# Nanobody swaps on the helix and strand face of a gas vesicle protein

The target is a gas vesicle protein from Eubacteriales, and the sequence studied may be one domain of it. Gas vesicles are gas-filled protein shells that give some microbes buoyancy. The binder is a nanobody, a single antibody domain that meets its target mainly through three loops, CDR1, CDR2 and CDR3. Every structure and every effect on binding described here is computed by a structure prediction model, and none is measured.

Target sequence: MGVVDVVRATEDFFRVVLNKDTSVIAVVPTEDGWNVRAEVIEDIEYLRERAKDDVVALYEVRLDRLLNILGFDRIDMRERDDFGSKG

Starting nanobody: QVQLQESGGGLVQAGGSLRLSCTYSGQISPNSAFGWFRQAPGKERETVATILVLPGFTQYADAVKGRFTISRDNAKDTVYLEMNSLKPEDTAVYYCASTELFSGGGKYDNWGQGTQVTVSS

In silico complex, binder last:
């Protein structure tokens, strides 16, 4: 089972179960499977009221060797990066 | 191939409760997911709640959080949608659907026939 299968399993989990589109940004092998880092752009009403629309949530998803989802956590939230800024 | 049969719909007054059942037959796996969806006249079908068979992760649409509960009883081959504090806006045909993660192409590919829920004011 290759990295492409792990990415697809993670994307399918987010789409089908969590009803979210995601971008996988890292796949890390573990003793029992994989840890996957994925980003979701969050459209939170509270942040809209404060004129902050581009929040990125970072998730860590754990899969076993058969690509069963073992668990997931939201591990960070940040404003969307401005890669063109001097900083 | 998984076959799905919904039941439990009906007419209920606002503030009331209803439990929908989705009985499934055929082979399911830890990677199976089930969902409840609804479609009101003139609207697009929308996700209501989802459950992943293993380990039972659930997710809800914002409009139903705190009022609806999805659950699965493996002994009865049934997925439930327990609907409380019903509102007229919940009136719709409710569908049960299933898929296999990974092999289902990121979408639900097995659908029941639907059951009507009508919430009167």
């Amino acid at each position: 089972m290759g990295v492409v299968d792990v990415v697809r399993a993670t994307e399918d989990f987010f789409r089908v179960v969590l009803n979210k589109d995601t971008s996988v940004i890292a796949v890390v092998p573990t003793e029992d499977g994989w840890n996957v880092r994925a980003e979701v752009i969050e459209d939170i009403e509270y942040l809209r009221e404060r004129a902050k629309d581009d929040v990125v949530a970072l998730y860590e998803v754990r899969l076993d060797r058969l690509l069963n989802i073992l668990g997931f956590d939201r591990i960070d939230m940040r404003e969307r990066d401005d890669f063109g800024s001097k900083g | 191939q998984v076959q799905l049969q919904e039941s439990g719909g009906g007419l209920v007054q606002a503030g009331g409760s209803l439990r929908l059942s989705c009985t499934y037959s055929g082979q399911i796996s830890p990677n199976s997911a089930f969902g409840w969806f609804r479609q009101a006249p003139g609207k697009e079908r929308e996700t209501v709640a989802t459950i992943l068979v293993l380990p039972g992760f659930t997710q809800y649409a914002d409009a139903v959080k705190g009022r609806f509960t999805i659950s699965r009883d493996n002994a009865k081959d049934t997925v439930y949608l327990e609907m409380n504090s019903l509102k007229p806006e919940d009136t719709a045909v409710y569908y049960c659907a299933s898929t296999e993660l990974f092999s289902g192409g990121g979408k639900y590919d097995n659908w029941g026939q639907g059951t009507q829920v009508t919430v009167s004011s």

## The site on the target

Residues are numbered sequentially along each chain. The site combines one face of a helix, from Arg8 to Leu18, with a loop from Leu67 to Ile69 and a short strand from Leu70 to Phe72. Much of it is greasy: Phe13, Val16, Val17 and Leu18 on the helix, then Ile69, Leu70 and Phe72 beyond it. Polar and charged groups interrupt this surface, notably Arg8, Asp12 and Arg15 on the helix and Asn68 in the loop. Each mutant below is compared with the parent, the best design up to that point.

## CDR2 and CDR3 across the helix

The first mutant is Leu52Trp/Leu101His/Phe102His. In the parent, Leu52 of CDR2 lies against target Phe13, Val17 and Ile69. In CDR3, Leu101 covers target Asp12, Phe13 and Val16, while Phe102 rests on Asp5 and Leu67 and its backbone hydrogen-bonds to Arg8. The mutant is predicted to bind far more weakly, and the parent stays. The model finds no reliable placement for it, so no new contacts can be read. One likely factor is the polar histidine replacing leucine against a greasy patch, though the three swaps cannot be separated.

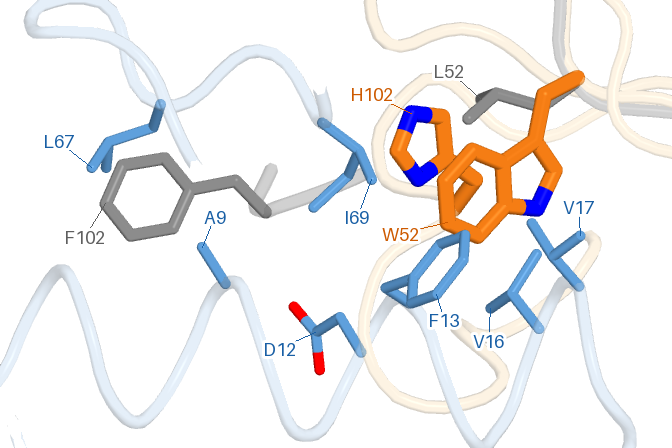
Close-up of Leu52Trp and Phe102His near target Phe13, Val17, Ile69 and Leu67, with old side chains gray, new ones orange and target residues blue; the mutant is laid onto the parent's pose. In every panel, a dashed line is a polar contact in that particular model; only those that persist from model to model count as bonds in the text.

The next mutant, Thr50Glu/Phe57Leu/Gln59Phe, changes CDR2 alone. The side chain of Thr50 hydrogen-bonds to the backbone of target Val17 and also touches that residue. Phe57 spreads over target Phe13, Ile69, Leu70, Gly71 and Phe72, and Gln59 sits against Leu18. This mutant is expected to be a far weaker binder, so the parent is kept. Again there is no trustworthy pose. Glutamate places a negative charge beside greasy Val17, which may contribute, but the blame cannot be assigned to one swap.

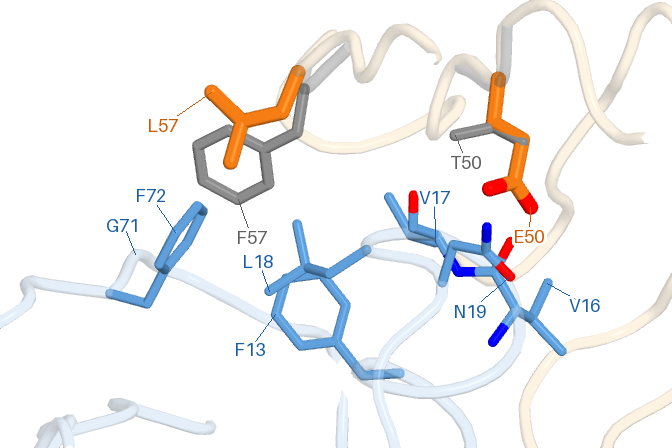
Close-up of Thr50Glu and Phe57Leu near target Phe13, Val17, Gly71 and Phe72, with the mutant laid onto the parent's pose.

In Thr99Ile/Leu101Tyr, both swaps fall in CDR3. Thr99 leans on target Val16, next to the area that Leu101 covers on Asp12, Phe13 and Val16. The mutant comes out far behind in the prediction, and the parent carries on. Its position on the target is too uncertain to give contacts. Isoleucine should be at ease beside a valine, so the larger, more polar tyrosine is perhaps the likelier problem, but the pair is not resolved.

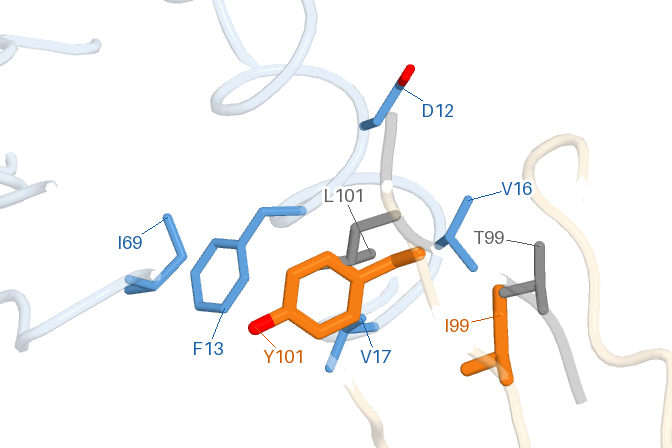
Close-up of Thr99Ile and Leu101Tyr near target Asp12, Phe13 and Val16.

## The far end of CDR3

Tyr108Phe is a single swap that removes one hydroxyl group and keeps the aromatic ring. Through its side chain, Tyr108 hydrogen-bonds to the backbone of target Val16, and it also lies against that residue. The mutant is predicted to bind far more weakly, and the parent remains in place. No dependable pose emerges. Because phenylalanine keeps the ring but cannot make the hydrogen bond, the loss of that bond is the probable reason.

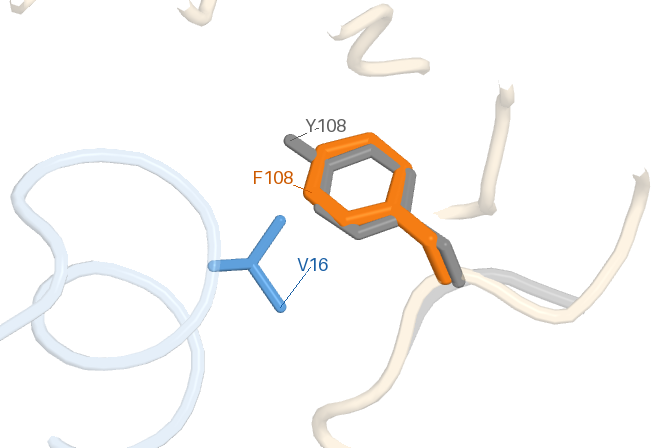
Close-up of Tyr108Phe beside target Val16, with the mutant laid onto the parent's pose.

Asn31Phe/Gly106Met joins a CDR1 swap to one in CDR3. Asn31 hydrogen-bonds to target Asn68, whereas Gly106 only grazes Asp12, Arg15 and Val16. The prediction puts this mutant far behind, and the parent is unchanged. The modelled complex is not well defined. Phenylalanine gives up asparagine's hydrogen bonding to a polar loop residue, which may matter, although methionine's added bulk could matter as much.

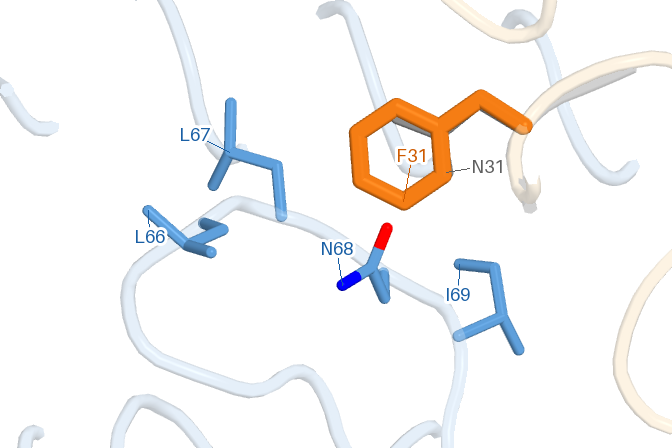
Close-up of Asn31Phe near target Leu67, Asn68 and Ile69, with the mutant laid onto the parent's pose.

Gly105Gln introduces a long polar side chain where the parent has none. Gly105 makes only slight contact with target Arg8 and Asp12. In the prediction the mutant comes out level with the parent, which is retained. Gln105 makes equally slight contact with target Asp12 and Arg15, and the neighboring Phe102 of the binder gains a contact with Ala9. The new side chain seems to find no strong partner, in keeping with the flat result.

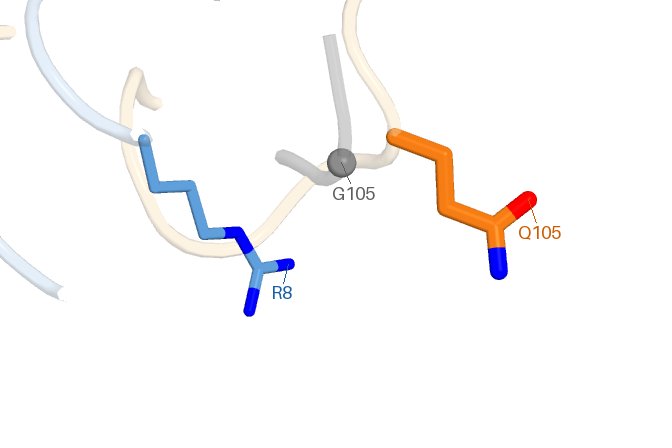
Close-up of Gly105Gln near target Arg8.

## Large side chains at 57 and 101

Phe57Trp/Leu101Met/Gly106Ala makes three fairly conservative swaps. Phe57 covers target Phe13 and the stretch from Ile69 to Phe72, Leu101 covers Asp12, Phe13 and Val16, and Gly106 lightly brushes Asp12, Arg15 and Val16. The mutant is expected to be a far weaker binder, and the parent holds. No confident arrangement is found. All three new residues are nonpolar, so loss of greasy character is not an obvious cause, and the contacts leave the result unexplained.

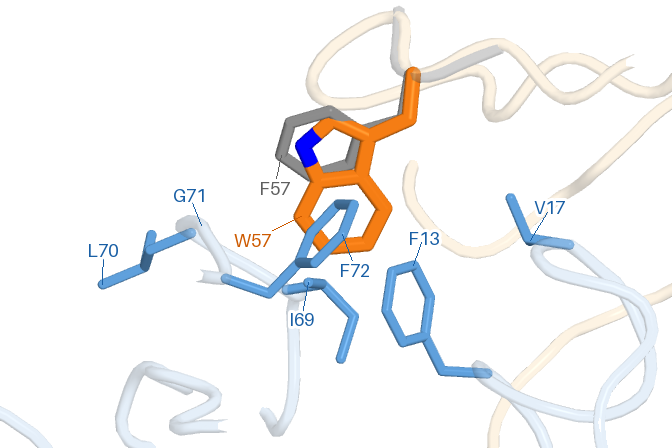
Close-up of Phe57Trp near target Phe13, Ile69, Gly71 and Phe72, with the mutant laid onto the parent's pose.

Phe57Leu/Leu101Trp shrinks one greasy residue and enlarges another, at the same two positions facing target Phe13. This mutant too is predicted to bind far more weakly, leaving the parent as it was. The model does not commit to a pose. The total greasy bulk is similar, so its distribution may be what matters: a smaller group near the strand and a larger one by the helix.

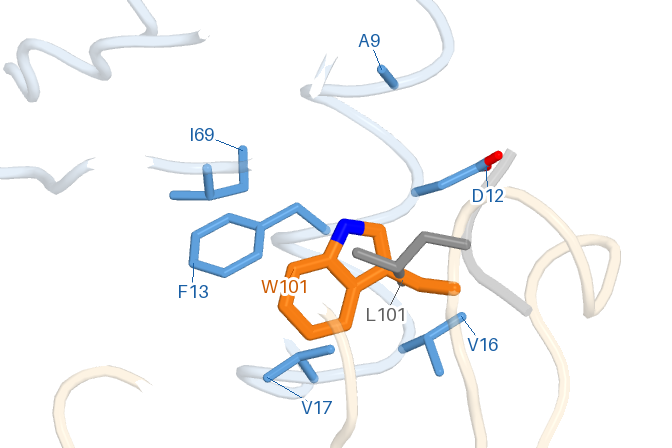
Close-up of Leu101Trp near target Asp12, Phe13 and Val16.

## The CDR3 tip and target Asp12

Phe102Gly removes a whole aromatic side chain. In the parent, Phe102 rests on target Asp5 and Leu67, and its backbone hydrogen-bonds to Arg8. The mutant is predicted to bind more tightly, by a plain margin, and becomes the parent. The backbones of Gly102, Ser103 and Gly104 now all hydrogen-bond to target Asp12. There are costs: Asn31 loses its bond to Asn68, and binder Asp62 comes near target Glu45, a like charge. Glycine's small size probably lets the loop settle closer to Asp12.

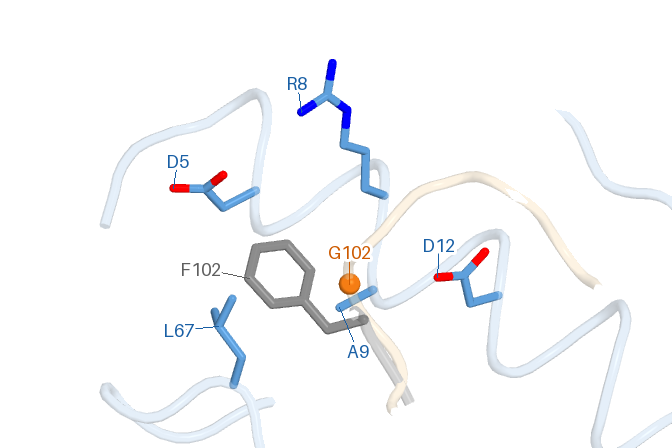
Close-up of Phe102Gly near target Asp5, Arg8, Asp12 and Leu67.

Gly104Ser/Asp109Lys builds on that design. Gly104 hydrogen-bonds to target Asp12 through its backbone, while Asp109 has no steady contact with the target. The mutant comes out clearly ahead in the prediction and is the new parent. Ser104 keeps the backbone bond and adds one from its side chain to Asp12, a natural match of a hydroxyl with a carboxylate. Lys109 still has no steady contact, so its share of the gain, if any, is unknown.

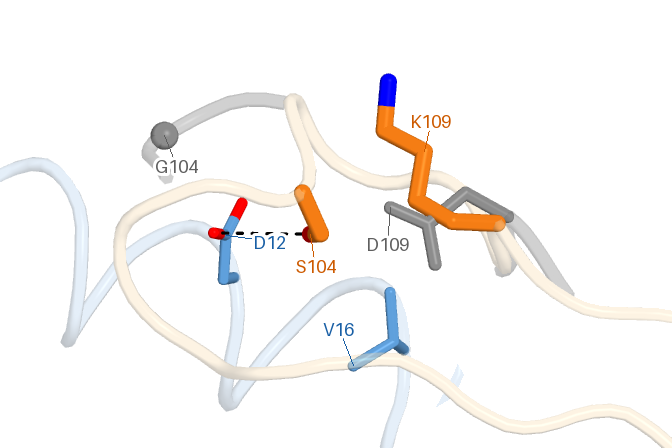
Close-up of Gly104Ser and Asp109Lys near target Asp12 and Val16, with the old binder laid onto the new pose.

## CDR1 and CDR2 around the loop and strand

Pro30Ser/Leu54Gly/Phe57Tyr spans two loops. Pro30 just reaches target Asn68, Leu54 just reaches Ile69, and Phe57 now covers Phe13, Ile69, Gly71 and Phe72. This mutant is expected to be a plainly stronger binder, and it replaces the parent. Ser30 lies against target Asn68, and Asn31 does too, with its side chain now hydrogen-bonding to the backbones of Leu67 and Ile69. Tyr57 keeps Phe13, Gly71 and Phe72 but gives up Ile69, and Gly54 has no steady contact. The added polar contacts around Asn68 may account for the gain, though no single swap can claim it.

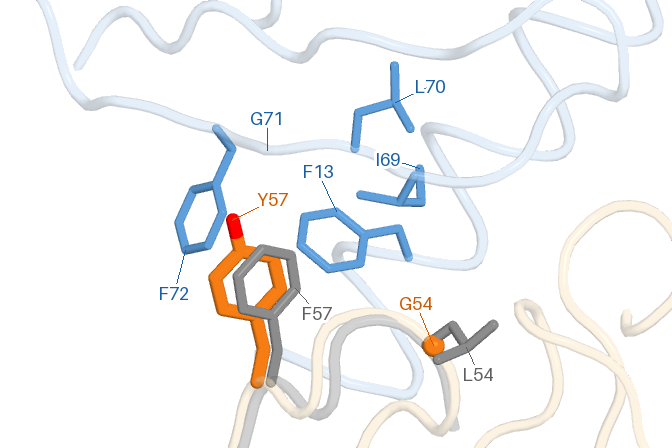
Close-up of Leu54Gly and Phe57Tyr near target Phe13, Ile69, Gly71 and Phe72.

## Neighbors along CDR3

Ser103Ile trades a small polar residue for a greasy, branched one. Ser103 meets target Asp12 through a backbone hydrogen bond. The mutant is predicted to bind about as well as the parent, which is not replaced. Ile103 makes the same backbone bond. Since that contact does not depend on the side chain, the lack of change is unsurprising.

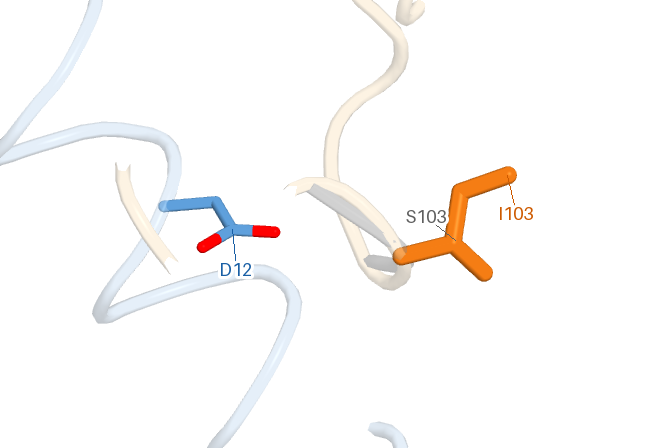
Close-up of Ser103Ile near target Asp12.

Lys107Arg exchanges one positively charged residue for another. Lys107 has only a marginal contact with target Val16. The two designs are again nearly even in the prediction, and the parent continues. Arg107 touches Val16 just as lightly, while the backbone bond from Gly105 to target Asp12 disappears. With charge preserved and so little contact at stake, a flat result is reasonable.

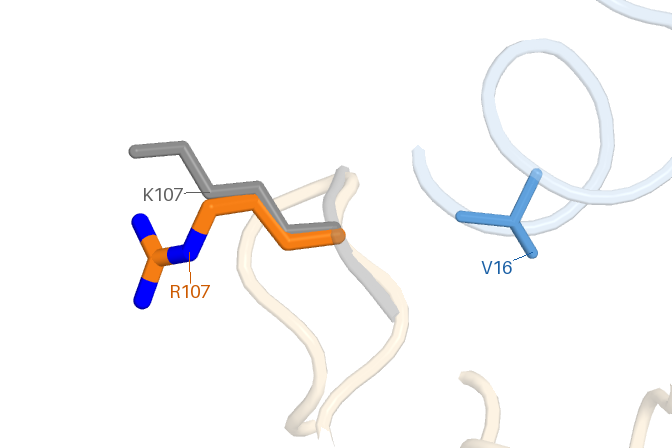
Close-up of Lys107Arg near target Val16.

Thr50Met/Gly102Trp pairs CDR2 with the CDR3 tip. Thr50 still bonds to the backbone of target Val17, and Gly102 to Asp12 through its own backbone. The mutant is predicted to bind far more weakly, so the parent survives. Its pose is unresolved. Methionine cannot replace threonine's side-chain hydrogen bond, and tryptophan is very bulky for a glycine's place; either could be responsible.

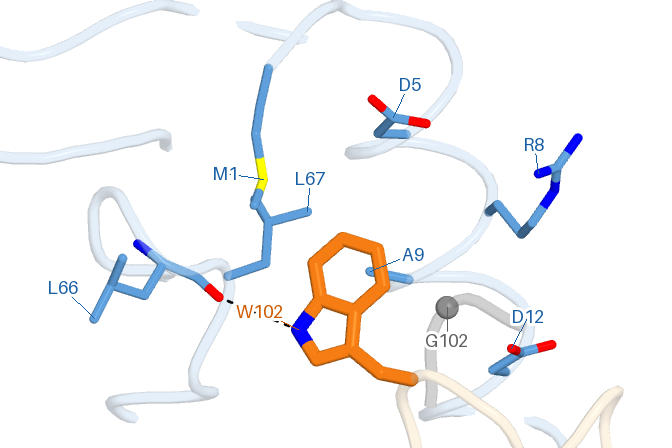
Close-up of Gly102Trp near target Arg8, Ala9, Asp12 and Leu67.

Thr50Glu/Tyr108Asp alters two residues whose side chains hydrogen-bond to the helix backbone, Thr50 at target Val17 and Tyr108 at Val16. The mutant falls far behind in the prediction, and the parent is kept. There is no clear pose to inspect. Two negative charges now face a pair of valines, an unfavorable match that probably contributes.

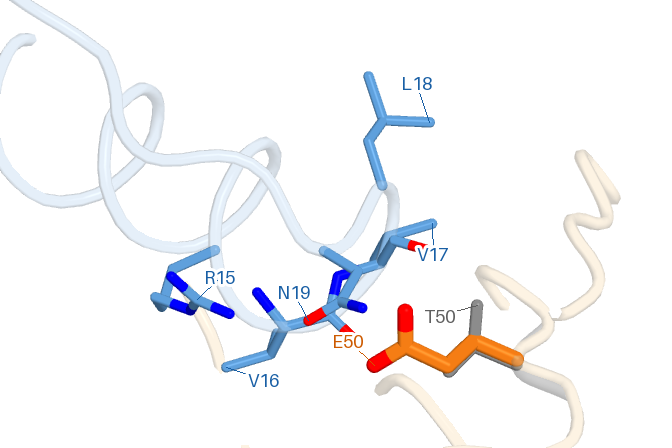
Close-up of Thr50Glu near target Val16, Val17 and Leu18, with the mutant laid onto the parent's pose.

Gly102Tyr tests the tip alone, where Gly102 offers target Asp12 only a backbone hydrogen bond. The mutant is expected to be a far weaker binder, and the parent stands. Here the contacts can be read. Tyr102 keeps that bond, touches target Ala9 and Leu67, and its side chain hydrogen-bonds to the backbone of Leu67; Leu101 also regains Val16. However, Ser103 and Ser104 lose their backbone bonds to Asp12, and Ser30 leaves Asn68. The bulky side chain probably displaces the loop, costing more than it brings.

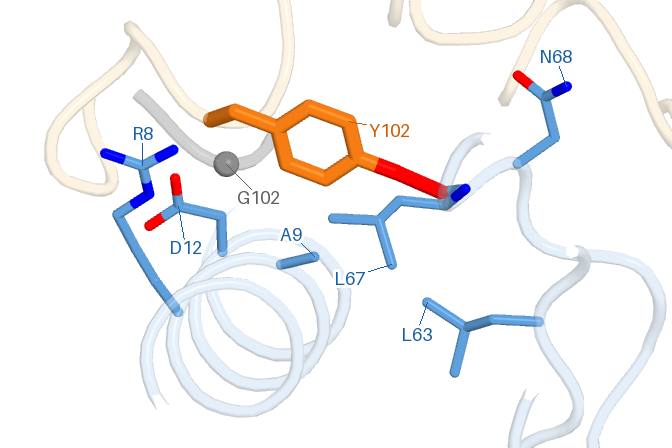
Close-up of Gly102Tyr near target Ala9, Asp12, Leu67 and Asn68.

## The center and the CDR1 and CDR2 edge

Ala33Ile/Ser103Ile/Tyr108Val combines three greasy replacements. Ala33 of CDR1 skims target Val16 and Val17, Ser103 bonds to Asp12 through its backbone, and Tyr108 holds the backbone of Val16. The mutant is predicted to bind far more weakly, and the parent is retained. The complex has no settled geometry. Ser103Ile alone changes little, so suspicion falls on the other two swaps, particularly valine's inability to make tyrosine's hydrogen bond.

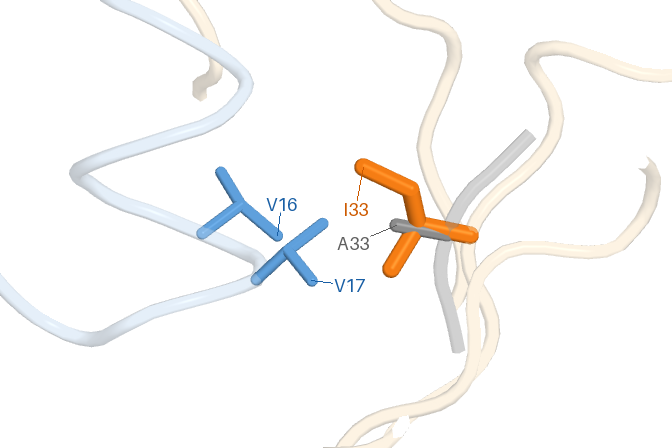
Close-up of Ala33Ile near target Val16 and Val17.

Asn31Asp/Leu52Ile/Tyr57Arg reaches across CDR1 and CDR2. Asn31 bonds to the backbones of target Leu67 and Ile69 and lies on Asn68; Leu52 covers Phe13, Val17 and Ile69; Tyr57 covers Phe13, Gly71 and Phe72. This mutant comes out far behind in the prediction, and the parent is unchanged. No reliable contacts replace the old ones. Arginine brings a charge to a largely aromatic patch, a plausible but unisolated cause.

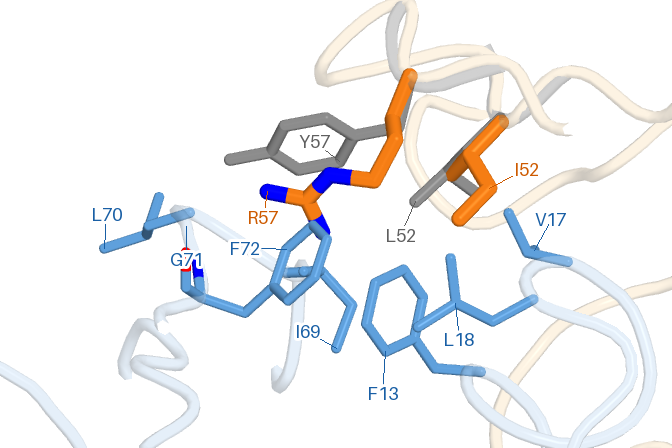
Close-up of Leu52Ile and Tyr57Arg near target Phe13, Val17, Ile69 and Phe72, with the mutant laid onto the parent's pose.

## The final interface

The overall best design is the Pro30Ser/Leu54Gly/Phe57Tyr mutant, which also carries Phe102Gly, Gly104Ser and Asp109Lys. It is predicted to bind far more tightly than the starting nanobody, with a confidently modelled interface.

Final nanobody: QVQLQESGGGLVQAGGSLRLSCTYSGQISSNSAFGWFRQAPGKERETVATILVGPGYTQYADAVKGRFTISRDNAKDTVYLEMNSLKPEDTAVYYCASTELGSSGGKYKNWGQGTQVTVSS

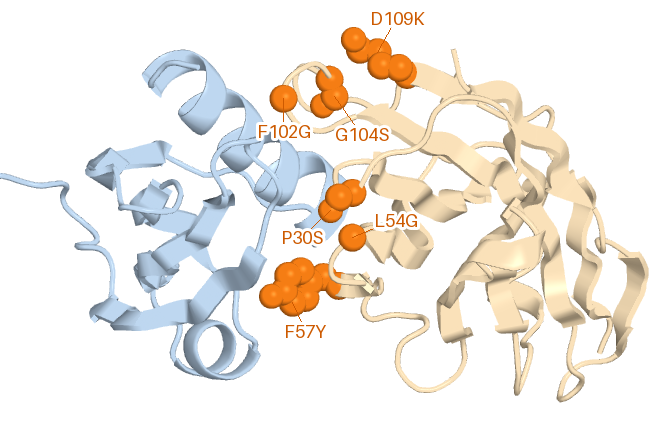
The whole final complex, with the target pale blue, the binder pale orange and the side chains that differ from the start shown as orange spheres.

## What this target wants from a binder

The predictions favor a CDR3 tip that is small and close to target Asp12. Glycine at 102 is the clearest case: it improves on phenylalanine, and tyrosine alone undoes the benefit despite making contacts of its own. Serine at 104 suits Asp12 through both backbone and side chain, though it arrived together with Lys109. Positions 103 and 107 tolerate the single swaps tried, as does 105 in the starting design, so they offer little leverage.

On the helix, Tyr108 is best left alone. Losing only its hydroxyl is enough for a large predicted drop, which points to a side chain that can hydrogen-bond to the backbone of target Val16. Thr50 appears to play a similar role at Val17, and every mutant that replaces it with glutamate or methionine fares badly, but always alongside other swaps.

The greasy center, target Phe13 with Val17 and Ile69, seems to want leucine at 52 and 101. Larger, polar or even similar replacements there all accompany large losses, never in isolation. At 57, phenylalanine and tyrosine both serve, while mutants with leucine, tryptophan or arginine fail in company with other changes. Around target Asn68, small polar residues at 30 and 31 look favorable, again without a single-swap test. The main things to avoid are bulk at 102, loss of the hydroxyl at 108 and, more tentatively, charge against the greasy patch.